# Side-chain preferences of a minibinder against an HPt domain

The target is an HPt (histidine phosphotransfer) domain-containing protein from unclassified Desulfobacteraceae, and the sequence used may represent only one domain of it. The binding site is mostly helical and combines a leucine-rich patch, a stretch of small residues and a charged flank.

Target sequence: MNLRKLSKNLGLEEEEYLELFELFVESSMEDLNKLWFAIDIASTEKVARIAHSLKGASLNLGLNEFEEIAKAIAKTARNGQLEKTAQLAKTLQEKLDNAVGC

Starting minibinder, 83 residues: SEVRRLIRELLDLVEDILRDFPDDPHMLAIARDLIYLAEELIAALEDDDIDDDDIREIYRGARRDYVLAYRLYRALRRRQRRQ

The two are predicted to dock like this:
Amino acid sequence: MNLRKLSKNLGLEEEEYLELFELFVESSMEDLNKLWFAIDIASTEKVARIAHSLKGASLNLGLNEFEEIAKAIAKTARNGQLEKTAQLAKTLQEKLDNAVGC
Amino acid sequence: SEVRRLIRELLDLVEDILRDFPDDPHMLAIARDLIYLAEELIAALEDDDIDDDDIREIYRGARRDYVLAYRLYRALRRRQRRQ
């Protein structure tokens, strides 16, 4: 993930984007914790709501890959495919962890 | 209430985006998402049987998306005004 490219795509200075990105990371870590709990209790409605919020946050930052995974989480949860939903949530968690490490 | 105020803030931001960035596909996509969030909050207010925890979750998610969208809008407006 290249912050310089991402900021340029949105028309922002890197420092402006970094401020938004830090808020995104913090809120997305919280959302992921709640997402795992919602999956554990098999609440497809809660899974879909949390995933939609993650999708919206990803959209704001121009994070297309995160946005697409979040869309898929919401869709698979609505279809009752919670095994696939958990796999997608794991993928999203890994990508977010890697973004923090960078 | 906090929910009704957030609905107004979401729709005010949508109006600002449509006025100031009418040709920016990314900002227009954000505006559509903000409308969805406002509709979700309105539906929650109209649901007499909704759990308070569900309302809080919907509110919290919408508020976080609003803050990010608002901060992005403000940053882009500052750059636009310099030109």

The binder meets the site with helices 2 and 3. Helix 2 follows the target from R49 to N60, while helix 3 runs from the charged flank around target K46 and D31 to the leucine-rich patch at L12 and L20. Every structure and binding outcome here comes from computation, not measurement. Each variant is built from and compared with the reference, the best design up to that point. Mutations always refer to the binder.

## Contacts of helices 2 and 3

The first variant, A29G/L68V, shortens two side chains: A29 rests against target L59, and L68 against target L23, A57 and N60. Predicted binding is reduced, and the starting design remains the reference. The glycine only grazes L59, while the valine touches target L20 and N60 but not L23 or A57. Lost nonpolar surface at either position could be responsible.

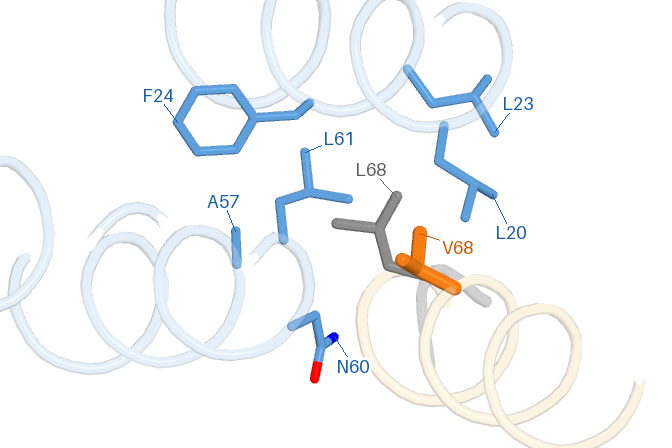
L68V near target L20, L23, A57 and N60, with the old side chain gray, the new one orange and target residues blue. Dashes in these pictures mark polar contacts in a single prediction; a bond that most other predictions lack is treated as absent in the text.

R60D/L72D replaces an arginine close to the like-charged target K34 and a leucine lying against target L12 and L20. Computed binding goes down sharply. The variant cannot be placed reliably on the target, so its contacts are unknown, although burying a carboxylate among leucines is a plausible cost.

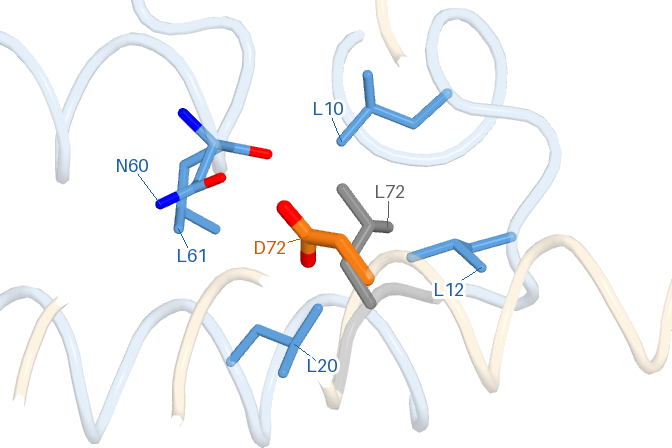
L72D, with the variant laid onto the reference pose, near target L12, L20 and N60.

D33Y removes an aspartate that forms a salt bridge with target K55. The mutation is predicted to weaken binding. The tyrosine lies against target H52 and G56 and hydrogen-bonds to the H52 backbone, but binder E57 and D65 lose contact with target I50 and G56, respectively. In this setting, the gains apparently do not offset the losses.

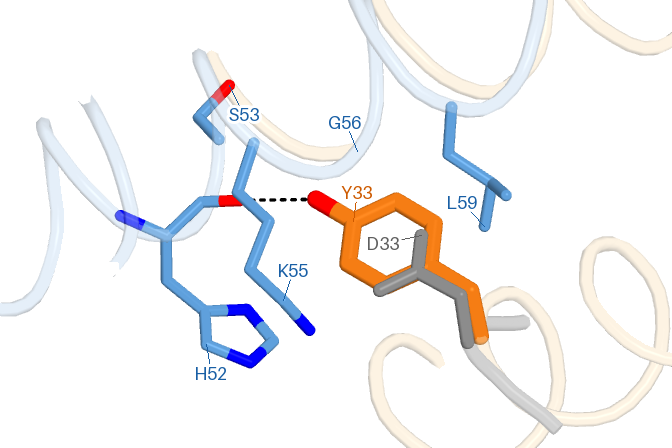
D33Y beside target H52, K55 and G56.

D33F exchanges the same salt-bridging aspartate for phenylalanine. Predicted binding is improved, and this variant becomes the reference. The ring covers target H52, S53 and G56, where glycine's lack of a side chain probably lets it approach the helix closely. The losses seen with tyrosine recur, so they cannot explain the difference; the tyrosine hydroxyl may be harder to accommodate in this background.

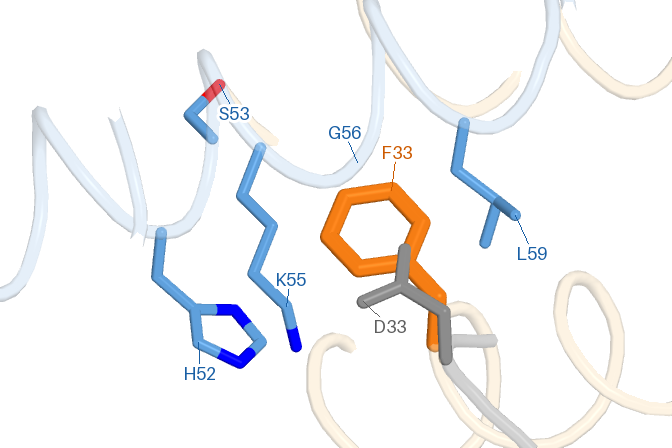
D33F beside target H52, S53, K55 and G56.

A29S/L76K puts polar groups at positions touching target L59 and L12, respectively. The pair is predicted to destabilize the complex. Serine keeps the L59 contact, whereas lysine leaves L12 and hydrogen-bonds to the backbone of target L10. Binder E40 also loses a salt bridge with target R49. The lost leucine contact may matter, but the mutations are not separated.

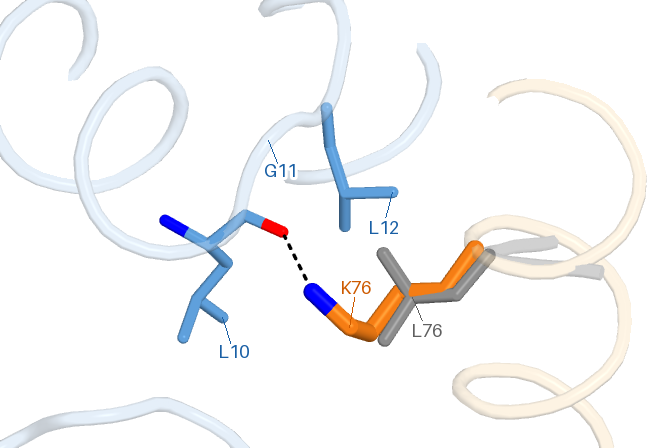
L76K near target L10, G11 and L12.

In the current reference, binder L72 touches target L20 and N60. With L72I, computed binding goes down. Isoleucine retains N60 but loses L20. Because the two side chains are isomers, the result points to shape: branching nearer the backbone seems to fit this patch less well.

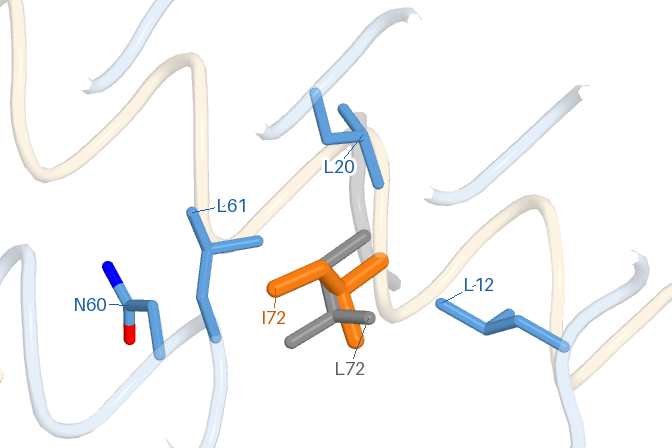
L72I among target L12, L20, N60 and L61.

## The surface around target H52 and S53

Y36H changes the ring that leans on target H52. It is predicted to diminish binding. Histidine keeps that contact and adds a hydrogen bond to H52, so the contacts do not explain the decline. An added hydrogen bond need not help, since both partners must give up interactions with water.

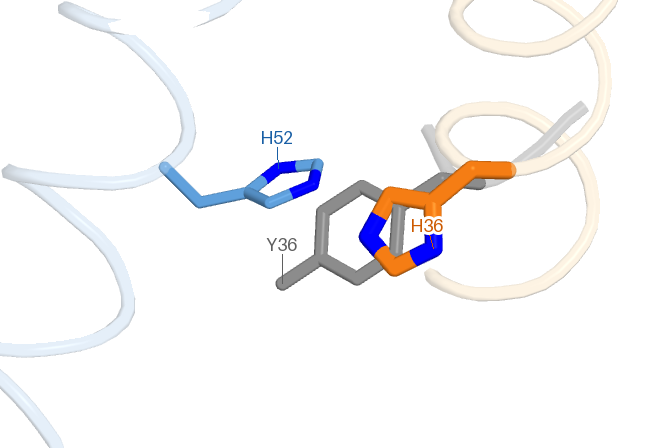
Y36H next to target H52.

F33E/E40W replaces the ring over target H52, S53 and G56, together with a glutamate paired with target R49. Predicted binding is greatly reduced. Binder E33 forms a salt bridge with target K55 and a hydrogen bond with H52, while W40 touches target R49 and H52 but cannot pair charges. Losing the aromatic cover, the salt bridge at position 40, or both probably outweighs these gains.

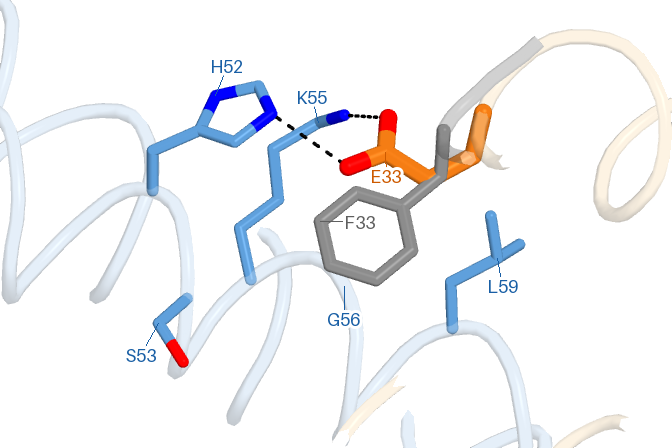
F33E near target H52, K55, G56 and L59.

G61L/D65N alters a glycine with no persistent target contact and an aspartate hydrogen-bonded to target S53. The pair is predicted to strengthen binding and joins D33F in the reference. Leucine reaches target R49 and S53, and asparagine keeps the S53 bond while adding hydrogen bonds to the backbone of target S53 and A57. The leucine may fill a gap, and an amide can donate hydrogen bonds where a carboxylate cannot. Either or both could account for the gain.

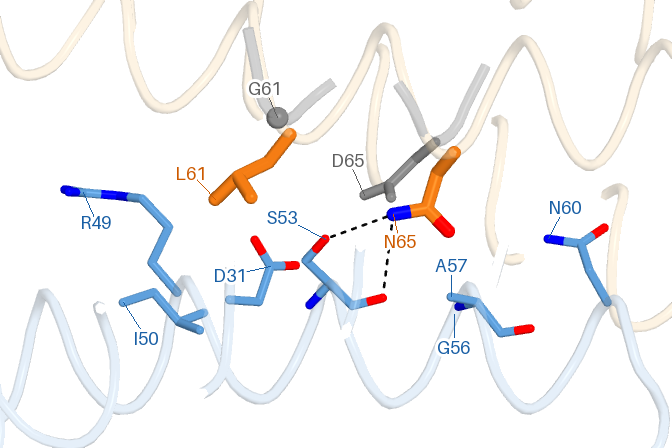
G61L/D65N near target R49, S53 and A57.

## The leucine-rich patch and positions outside the site

L72Q/L76A replaces two leucines that both touch target L12, with L72 also meeting target L20 and N60. Computed binding goes down. Glutamine keeps only L20, and alanine scarcely reaches L12. New contacts from binder A75 and R78 to target E16 seem insufficient to replace the hydrophobic packing.

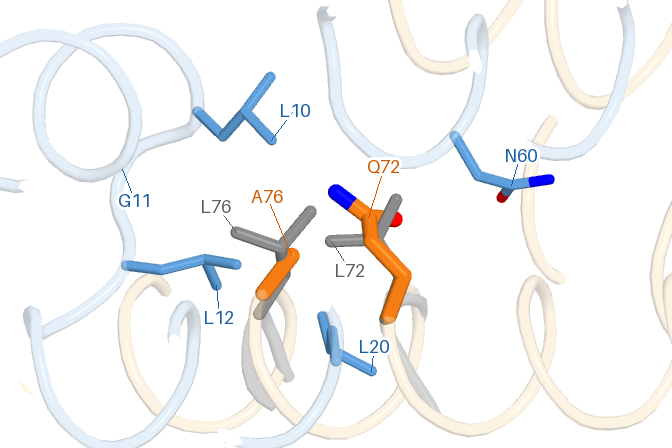
L72Q/L76A near target L12, L20 and N60.

L68I/L72I changes that same L72 along with L68, which sits among target L20, A57, N60 and L61. This variant is predicted to weaken binding. Of those partners, I68 retains only N60, while I72 loses target L12. As with the earlier valine and isoleucine, side chains branched at the β-carbon appear to reach less of the patch.

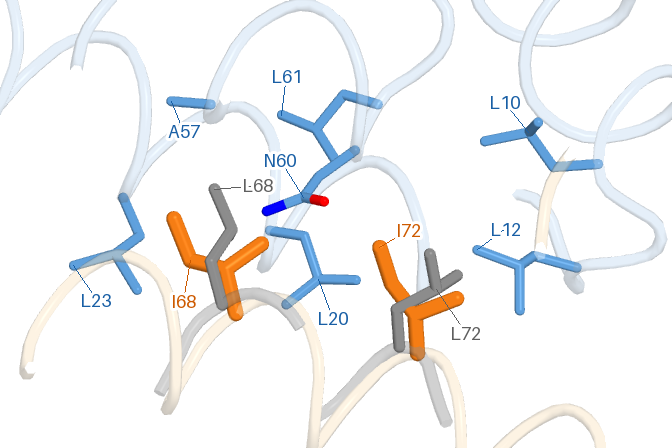
L68I/L72I among target L12, L20, A57, N60 and L61.

E2A/D51L removes acidic residues from helix 1 and a loop, neither in sustained contact with the target. Predicted binding is essentially unchanged, and the reference stands. The replacements also stay clear of the target, which probably explains the tolerance.

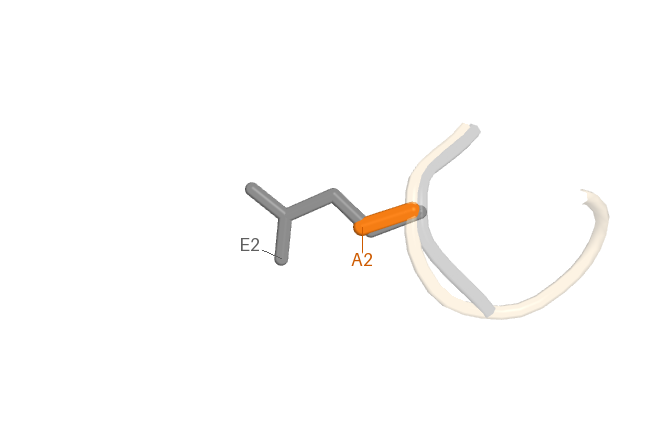
E2A, with no target residue close enough to draw.

A75L enlarges an alanine that only brushes target L12 and E16. Computed binding holds about level, so the mutation is not retained. Leucine engages target L12, E16 and L20, but binder L72 loses L12. Packing may therefore be redistributed with little net gain.

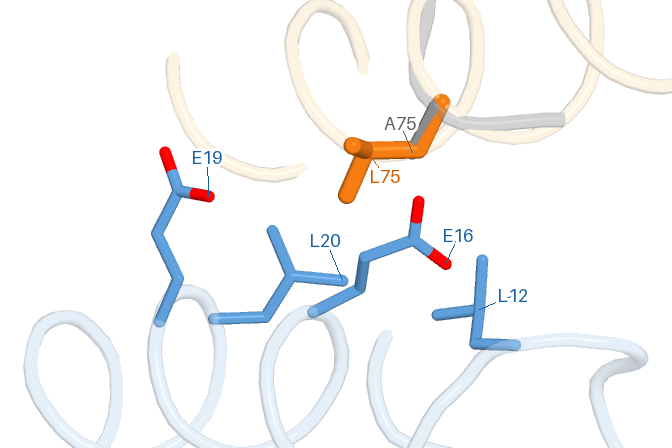
A75L near target L12, E16 and L20.

L10T affects the binder's own L10, a helix 1 residue with no regular partner on the target. Predicted binding is about the same, and the reference is kept. Threonine likewise makes no lasting contact, consistent with a position outside the interface.

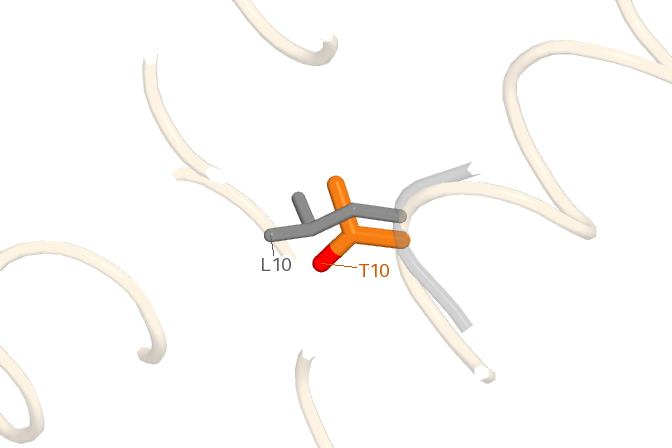
Binder mutation L10T, with no target residue near enough to show.

## The middle of the interface

N65H/L76V replaces the asparagine bonded to target S53 and A57 and the leucine against target L12. The pair is predicted to destabilize the complex severely. Valine still touches L12, but histidine trades the asparagine's bonds for contact with target G56 and a hydrogen bond to N60. Binder R60 and R64 also lose interactions along the charged flank. Disruption around position 65 is a likely cause, though the valine may contribute.

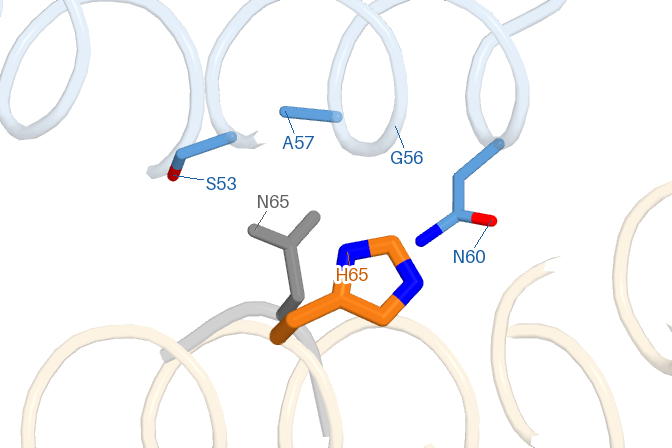
N65H beside target S53, G56, A57 and N60.

R64Y/L68M changes an arginine that hydrogen-bonds to the backbone of target S27 and pairs with E30 and D31, plus the leucine among target L20, A57, N60 and L61. Computed binding is little changed, and neither mutation is carried forward. Tyrosine meets target L23, S27 and A57, and methionine meets target L23, N60 and L61. New packing may balance the lost salt bridges.

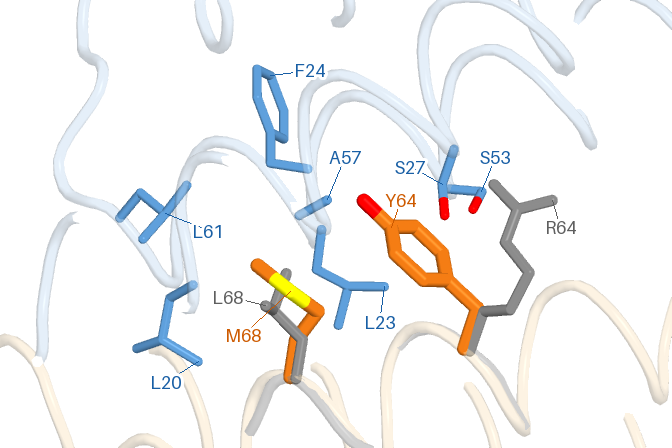
R64Y/L68M near target L23, S27, A57 and L61.

F33Y adds a hydroxyl to the ring that now rests on target G56. Predicted binding is effectively unchanged, and phenylalanine stays. Tyrosine makes the same G56 contact. The two rings fare differently in the starting background, so tolerance of the hydroxyl may depend on the surroundings, which now include G61L/D65N.

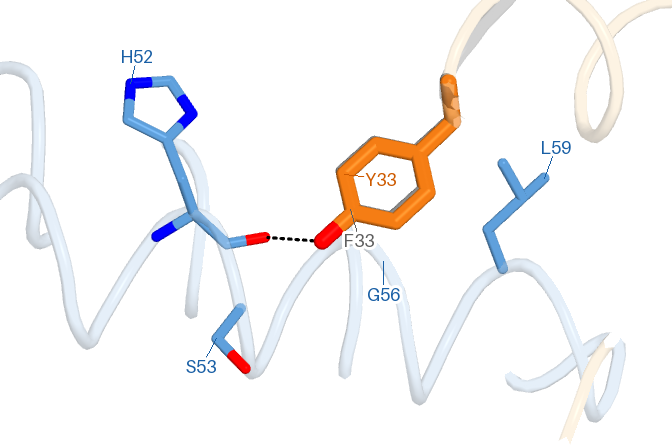
F33Y near target H52, S53 and G56.

D20E/L61G lengthens a helix 1 aspartate that does not engage the target and removes the leucine against target R49 and S53. The variant is predicted to diminish binding. Neither new residue holds a target contact, and binder H26, A29 and I30 lose interactions with target L59. Since position 20 lies outside the interface, the missing leucine is the likelier cause.

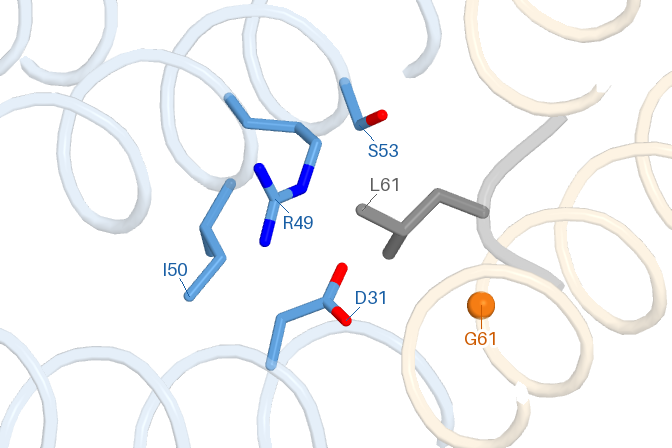
L61G near target R49, I50 and S53.

## What the target favors

The best design overall is D33F/G61L/D65N. Its predicted binding is much stronger than that of the start, and its interface is modelled with confidence.

Final sequence: SEVRRLIRELLDLVEDILRDFPDDPHMLAIARFLIYLAEELIAALEDDDIDDDDIREIYRLARRNYVLAYRLYRALRRRQRRQ

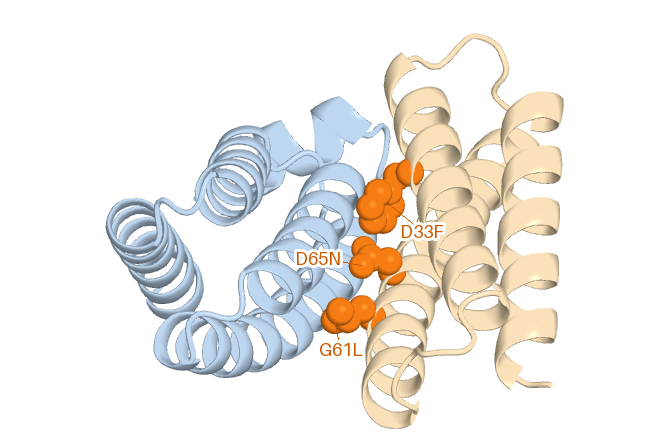
The whole final complex, with the target pale blue, the binder pale orange and side chains that differ from the start as orange spheres.

At the center of the site, the predictions favor an aromatic ring at binder position 33 over target G56, with phenylalanine the more consistent choice. They also favor leucine at 61 against target R49 and S53, together with asparagine at 65 bonding to the backbone of target S53 and A57. Tyrosine is preferred to histidine at 36, although that comparison precedes G61L/D65N.

The leucine-rich patch appears well served by leucines at binder positions 68, 72 and 76, with the most direct evidence at 72; methionine at 68 is tolerated alongside R64Y. Binder H26, A29 and I30 gather around target L59. On the charged flank, binder D54 pairs with target K46 and R49, and binder R60 and R64 pair with target E30 and D31.

The predictions argue against β-branched residues at 68 and 72, polar or shorter residues at 72 and 76, acids at 33, glycine at 61 and histidine at 65, though several of these cautions rest on paired mutations. Overall, they favor well-fitted nonpolar packing, whose loss an extra hydrogen bond or salt bridge does not reliably repay.